# Mutating a minibinder against a YbaB/EbfC family protein

The target was a YbaB/EbfC DNA-binding family protein from Actinocatenispora.

Target sequence: MPATTDHERAAGAPPREIDETWIEEAVTHYRQLERRRAELADRVAHADVTIRSGDGLVEIVVGADGAFHDVRIADAALRTLTARDLSRTVLGACQQARTAADWARQKLAEQEFGTEPFGPRG

Starting binder sequence: NLEQRIASLLRIQKPLIIALMALLEARKRARRRGGPPSEPEEIEAEMQHYARMFEATQAEMDKLIA

Structure prediction before any mutation:
Amino acid sequence: MPATTDHERAAGAPPREIDETWIEEAVTHYRQLERRRAELADRVAHADVTIRSGDGLVEIVVGADGAFHDVRIADAALRTLTARDLSRTVLGACQQARTAADWARQKLAEQEFGTEPFGPRG
Amino acid sequence: NLEQRIASLLRIQKPLIIALMALLEARKRARRRGGPPSEPEEIEAEMQHYARMFEATQAEMDKLIA
């Protein structure tokens, strides 16, 4: 009967013969984790978050990976805001977009690998 | 980040699996043909070496994904 836990054994367990079954289990674990890593990377790369400024005049689309995909500035913002108010609105929206992207990435990682808020981190 | 750390560990594991598969084939050939069993102890030592390295990366990965 094959042992299904030899790659998860605690330290101090007796050595097991390294045979075809051992290697097949190692390959299976490797493939499973690589697929899950690739799926997470793909979901992060394709997850978009849209952020609008409080006045609705600036809209930013950012990916969960932090990439800025689009910035939309309403004509009204260009006509009515001072240069200082326009720049503050844009920079504020960018900061909000970065924060939202970080939250989206954390949520996706939790969905794929379970809780990360208090667990080990890199 | 977590994805990058998992990717790094998987990058280490792939060559270990390849080496283990080659060593398993070498052991099979030495045992089945009755050819010189020269260094069956060395084949086993190499297999244990790479298996320990694989298990260490797996333990680190298990800590990352709880």
């Amino acid at each position: 009967m094959p042992a299904t836990t030899d790659h998860e054994r605690a330290a101090g367990a007796p050595p097991r013969e390294i045979d075809e079954t051992w290697i097949e289990e190692a390959v299976t674990h490797y493939r499973q984790l690589e697929r899950r890593r690739a799926e997470l990377a793909d979901r992060v790369a394709h997850a978009d978050v849209t952020i609008r400024s409080g006045d609705g005049l600036v809209e930013i689309v950012v990916g969960a990976d932090g990439a800025f995909h689009d910035v939309r500035i309403a004509d009204a913002a260009l006509r009515t805001l001072t240069a200082r108010d326009l720049s503050r609105t844009v920079l504020g929206a960018c900061q909000q977009a970065r924060t939202a992207a970080d939250w989206a990435r954390q949520k996706l990682a939790e969905q794929e690998f379970g809780t990360e808020p208090f667990g080990p981190r890199g | 980040n977590l994805e990058q750390r998992i990717a790094s560990l998987l990058r280490i594991q792939k060559p270990l699996i390849i080496a283990l598969m080659a060593l398993l084939e070498a052991r099979k050939r030495a045992r089945r043909r009755g050819g010189p069993p020269s260094e069956p102890e060395e084949i086993e030592a190499e297999m244990q070496h790479y298996a320990r390295m694989f298990e260490a990366t797996q333990a680190e990965m298990d800590k990352l994904i709880a």

All structures and binding effects described here were computed, and none should be taken as a laboratory result.

## Helix 1 and the target surface around Tyr30 and Arg37

The first step was I6V, in the binder's helix 1, where Ile6 lay against the target's Arg37 and Phe113. With I6V in place, predicted binding stayed level. The shorter valine kept Phe113 but lost Arg37, as did the binder's Glu3, salt bridge included. Those contacts appeared dispensable, and Ile6 was retained.

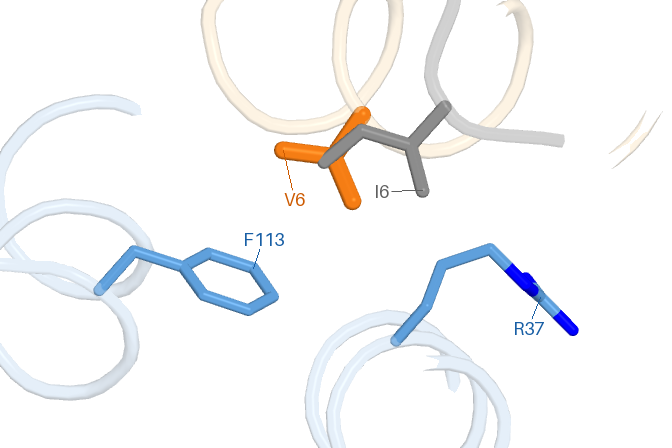
I6V beside the target's Arg37 and Phe113, with the old side chain in gray, the new one in orange and target residues in blue. Here and below, any dashes link polar atoms that lie close in one sampled model; the description keeps to bonds found in a majority of the models.

Further along helix 1, I17Y replaced an isoleucine resting on the target's Val27 and Tyr30. After I17Y, the binder was predicted to hold the target more loosely than the running best did. No reliable pose emerged, and the mutation was dropped. A bulky ring with a polar hydroxyl may have fitted this nonpolar patch poorly.

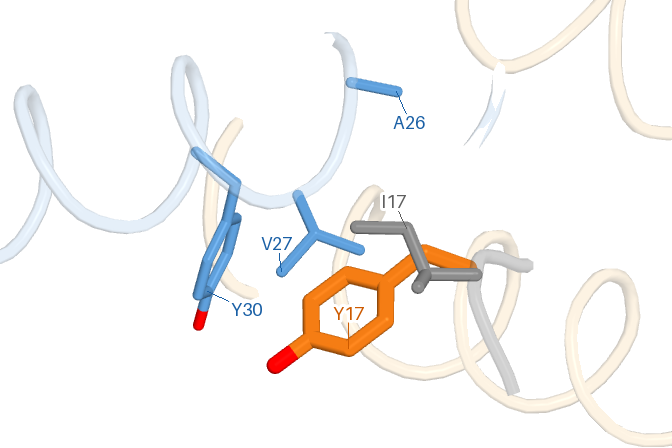
I17Y with the target's Ala26, Val27 and Tyr30.

L2V shortened a leucine at the start of helix 1 that touched the target's Phe113. The prediction for L2V was flat binding. Valine still reached that ring, although the binder's Ile6 lost Arg37. A smaller hydrophobic group seemed sufficient, but the running best stood.

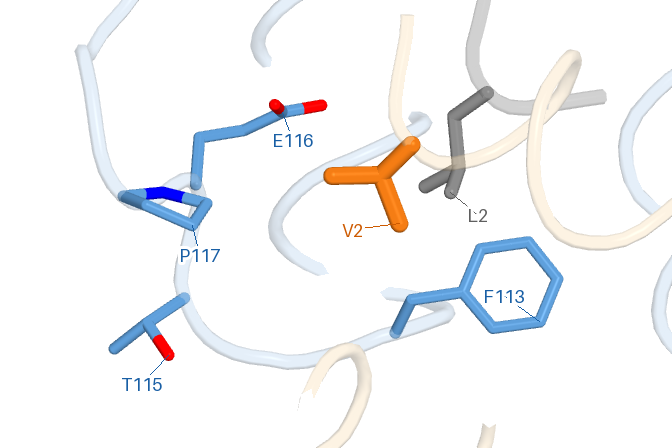
L2V with the target's Phe113, Thr115, Glu116 and Pro117.

The next step paired L10F with L24W in helix 1. Leu10 nestled among the target's Tyr30, Leu33, Glu34 and Arg37, while Leu24 met its Asp19, Glu20 and Ile23. Computed affinity diminished versus the running best. The variant could not be placed with confidence and was discarded. Either larger ring might have crowded the interface.

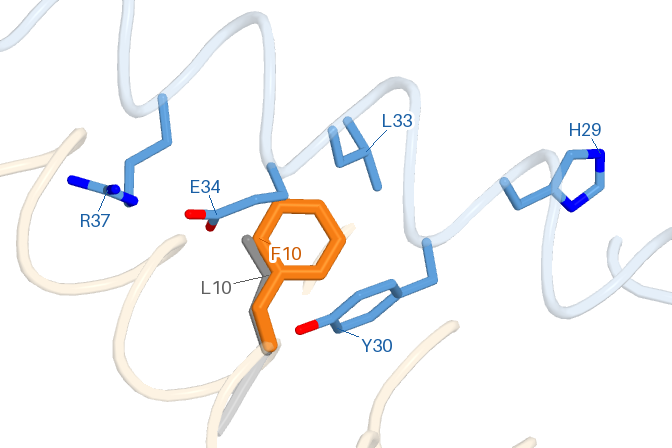
L10F, with the variant laid onto the earlier design's pose, beside the target's His29, Tyr30, Leu33, Glu34 and Arg37.

E3W replaced a helix 1 glutamate that touched the target's Leu40 and formed a salt bridge with its Arg37. E3W was binding-neutral in the prediction. Tryptophan lay on the target's Leu40 and Ala41, while the binder's Ile6 lost Arg37 and its Leu10 lost Glu34. New nonpolar contact may have offset the losses. Glu3 stayed.

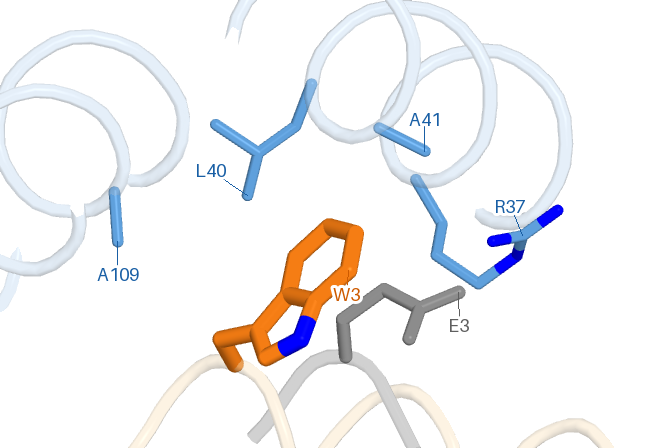
E3W with the target's Arg37, Leu40, Ala41 and Ala109.

## The Trp22 patch, the helix 1 face and the binder's C-terminus

In the binder's helix 2, F54L removed a ring that lay against the target's Trp22 and Ala26. Against the running best, the F54L variant won on predicted affinity and was carried forward. Leucine kept only Trp22. It may have sat more comfortably there, but the contacts did not explain the gain.

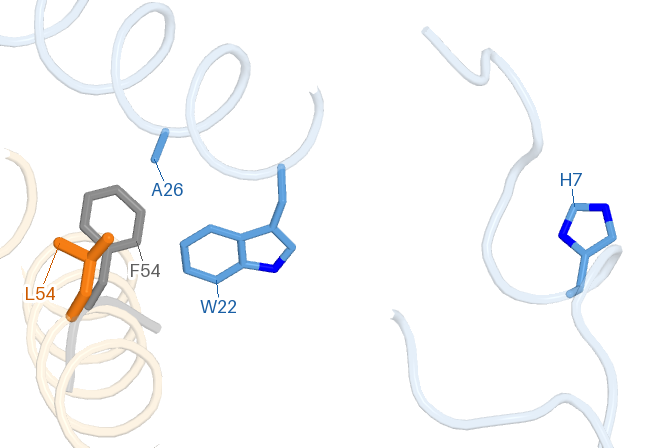
F54L with the target's His7, Trp22 and Ala26.

L10I returned to the helix 1 leucine among the target's Tyr30, Leu33, Glu34 and Arg37. With L10I in place, predicted binding fell sharply. The variant had no dependable pose, and Leu10 was kept. Isoleucine matches leucine in size but branches closer to the backbone, so this site probably demanded a particular shape as well as hydrophobicity.

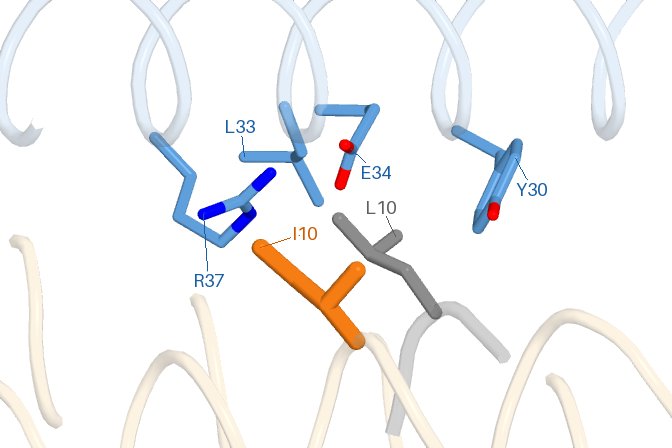
L10I with the target's Tyr30, Leu33, Glu34 and Arg37.

R31Y and I65V came together. Arg31, in helix 1, only grazed the target's Glu17, and Ile65, at the end of helix 2, rested on its Phe113. Afterward, the modelled binder held on about as tightly as the running best did. Tyrosine found no stable partner and the binder's Glu3 lost the target's Ala41, but valine preserved the Phe113 contact, perhaps the one that mattered more. Neither mutation was adopted.

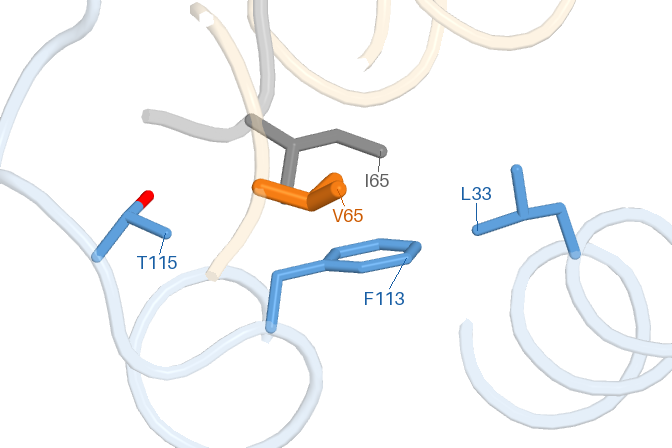
I65V with the target's Leu33, Phe113 and Thr115.

L10F was then combined with A66P. Leu10 occupied its site between the target's Tyr30 and Arg37, whereas the binder's terminal Ala66 had no lasting contact. The prediction for this pair was binding far down. No trustworthy pose was found, and the pair was dropped. Proline's effect was not isolated, but every variant that replaced Leu10 had fared worse, pointing to that position.

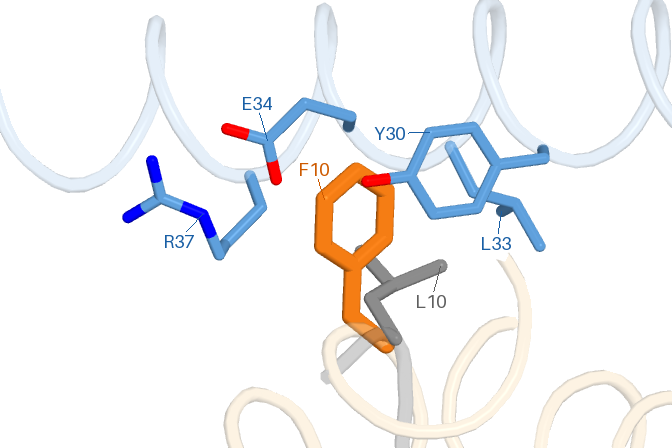
L10F, with the variant laid onto the earlier design's pose, beside the target's Tyr30, Leu33, Glu34 and Arg37.

## Contacts with the target's Arg16 to Ile23 segment

Q13I and L24M both altered helix 1. Gln13 brushed the target's Tyr30, and Leu24 touched its Asp19, Glu20 and Ile23. Computed affinity was retained from the running best. Isoleucine settled against Tyr30, and methionine kept Glu20 and Ile23. The binder's Arg27 and Glu44 gained packing against the target's Glu17, and Glu44 hydrogen-bonded to the backbone of its Ile18, but the Glu3 salt bridge disappeared. These changes may have cancelled, and the running best stood.

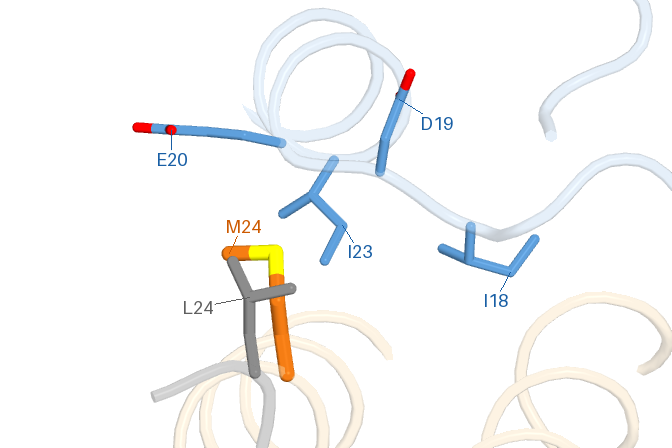
L24M with the target's Ile18, Asp19, Glu20 and Ile23.

Q48L replaced a helix 2 glutamine lying against Ile18 in the target's loop. Q48L was a predicted loss for binding. Although more hydrophobic, leucine hardly reached Ile18. A polar amide probably suited the exposed loop backbone better, and Gln48 remained.

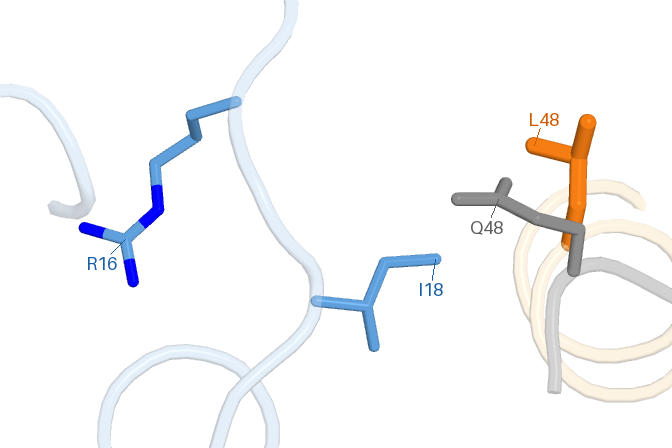
Q48L with the target's Arg16 and Ile18.

## Packing along the target's Ala26 to Leu33 stretch

M61L changed a helix 2 methionine that touched the target's Leu33. Against the running best, the M61L variant won on computed affinity and took its place. Leucine kept Leu33, and the binder's Gln48 gained a hydrogen bond to the backbone of the target's Arg16. The less flexible side chain may have steadied helix 2 against the target.

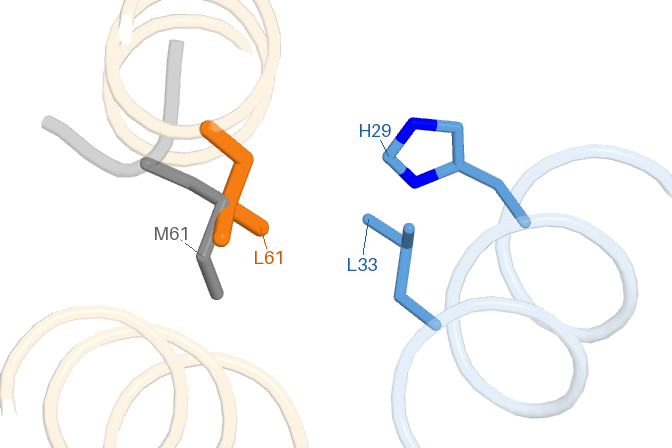
M61L with the target's His29 and Leu33.

I17L and A22D followed in helix 1. By then, Ile17 touched only the target's Tyr30, and Ala22 had no regular partner. With both in place, predicted binding rose, and both were carried forward. Leucine spanned the target's Ala26, Val27 and Tyr30, while aspartate stayed clear of the interface. The binder's Glu44 engaged the target's Glu17 and Ile18 backbone, although its Leu20 lost Trp22 and its Leu24 lost Asp19. Broader packing at position 17 was a plausible cause, but neither mutation was tested alone.

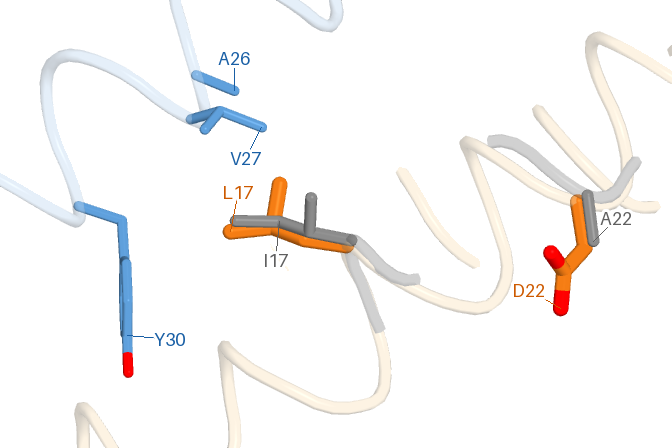
The I17L, A22D variant with the target's Ala26, Val27 and Tyr30.

## The Phe113 and Trp22 patches and their edges

L2I altered the binder's Leu2, which now lay on the target's Ala109 and Phe113. After L2I, the binder was expected to hold on about as tightly as the running best did. Isoleucine merely skimmed the target's Ala109 and Thr115, suggesting that exact fit mattered little here. Leu2 stayed.

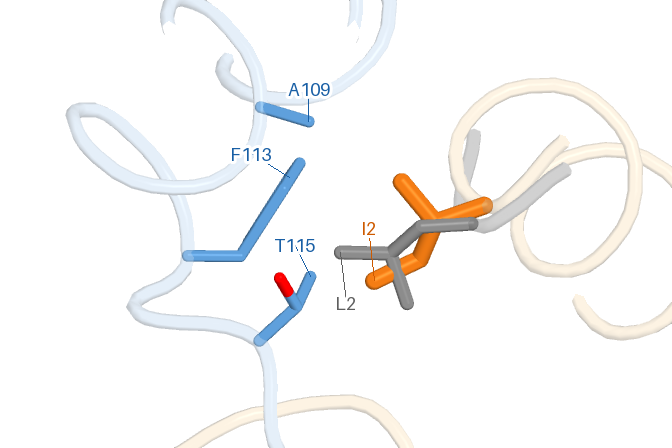
L2I with the target's Ala109, Phe113 and Thr115.

L54F and L64I were made together in helix 2, where Leu54 touched the target's Trp22 and Leu64 grazed its Thr115. The computed verdict was flat binding. Phenylalanine regained the target's Ala26, while isoleucine made no persistent contact. The binder's Leu20 and Leu24 recovered Trp22 and Asp19, respectively. These additions apparently counted for little, and the pair was not kept.

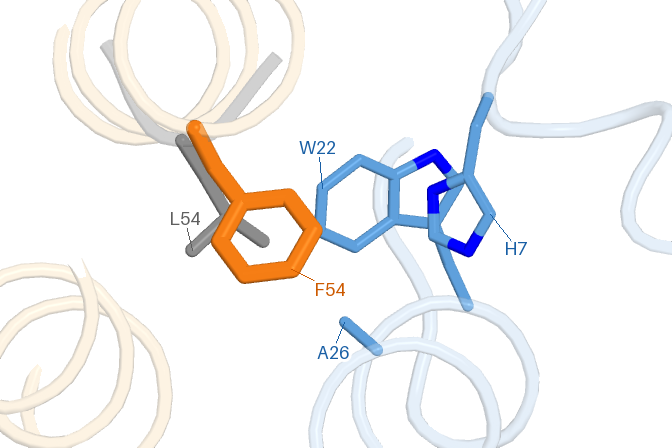
L54F with the target's His7, Trp22 and Ala26.

L54F was next made alone, again replacing the leucine on the target's Trp22. Predicted affinity was retained from the running best. The same contacts returned, and Leu54 stayed. Leucine's earlier advantage thus seemed to depend on the rest of the binder, for reasons the contacts did not reveal.

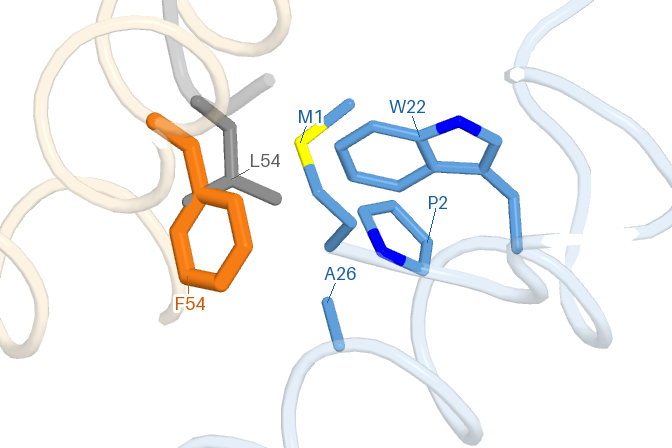
L54F with the target's Met1, Pro2, Trp22 and Ala26.

I6S and I65A shrank a side chain on each helix. Ile6 touched the target's Arg37 and Phe113, and Ile65 its Leu33 and Phe113. The pair was a large predicted loss for binding. It yielded no credible pose and was discarded. Valine had been tolerated at each position separately, so serine and alanine probably left too little nonpolar surface around Phe113, though their effects could not be separated.

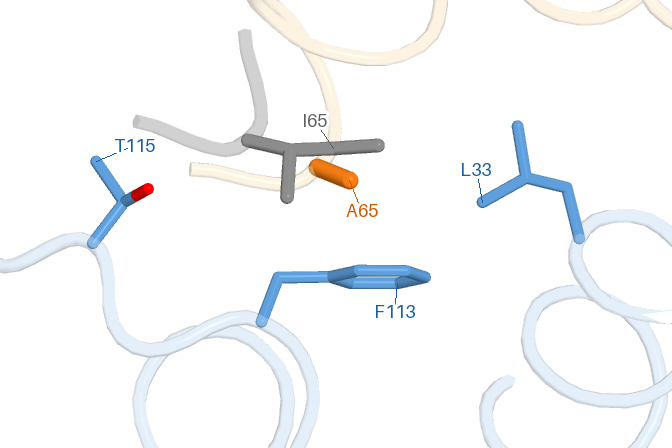
I65A, with the variant laid onto the earlier design's pose, beside the target's Leu33, Phe113 and Thr115.

L2N put a polar amide in place of the leucine on the target's Ala109 and Phe113. Against the running best, the L2N variant lost on predicted affinity. Asparagine made no stable contact. The binder's Glu3 left the target's Arg37 and Ala41 for a salt bridge with Arg105, while its Leu24 gained Asp19 and its Ala66 gained Gly114. Since valine and isoleucine had been tolerated, position 2 seemed to need hydrophobic character. Leu2 was kept.

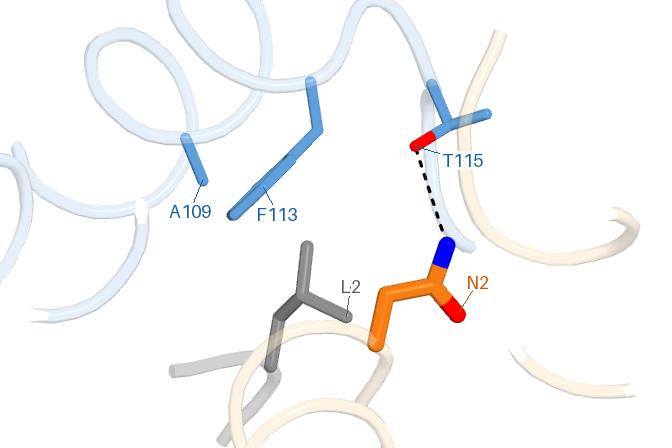
L2N with the target's Ala109, Phe113 and Thr115.

R52E reversed the charge of a helix 2 residue with no consistent target contact. With R52E in place, predicted binding stayed level. Glutamate also found no partner, which probably explained the indifference, and the running best stood.

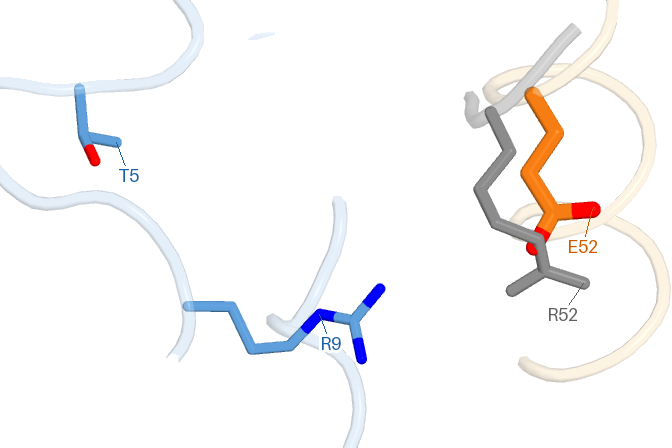
R52E with the target's Thr5 and Arg9.

## The resulting interface

The best design overall carried F54L, M61L, I17L and A22D. It had a confidently modelled interface and was predicted to bind far better than the starting binder.

Final binder sequence: NLEQRIASLLRIQKPLLIALMDLLEARKRARRRGGPPSEPEEIEAEMQHYARMLEATQAELDKLIA

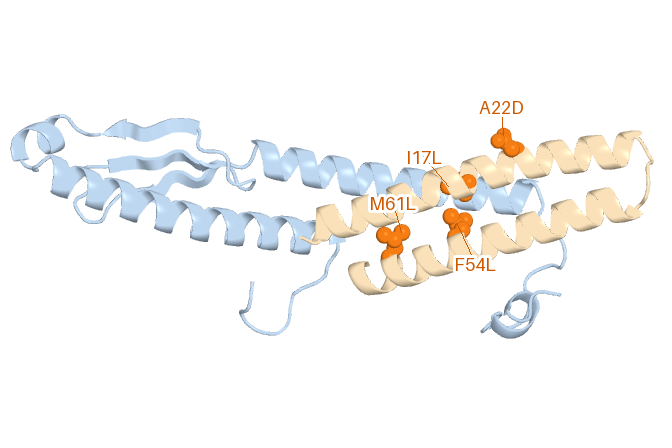
The whole final complex, with the target in pale blue, the binder in pale orange and side chains that differ from the start as orange spheres.

The predictions favored a largely aliphatic binder face. Leucine at binder position 10, among the target's Tyr30, Leu33, Glu34 and Arg37, appeared the most exacting requirement. Leucine also suited position 61 against Leu33 and position 17 against Ala26, Val27 and Tyr30, though the latter was tested only alongside Asp22. Position 54, on the target's Trp22, ultimately accepted leucine or phenylalanine. Around the target's Phe113, binder positions 2, 6 and 65 favored hydrophobic side chains, with valine sufficient at each in separate variants.

Along the target's loops, the predictions favored the binder's Gln48 over leucine. The final model also paired the binder's Arg27 and Arg31 with Glu17, Lys28 with Glu20, and Glu55 with Arg9, although the value of these salt bridges was not isolated. The one between the binder's Glu3 and the target's Arg37 appeared dispensable.

The changes to avoid, according to the predictions, were isoleucine and probably phenylalanine at binder position 10, tyrosine at 17, asparagine at 2, leucine at 48, and small side chains at 6 and 65 together.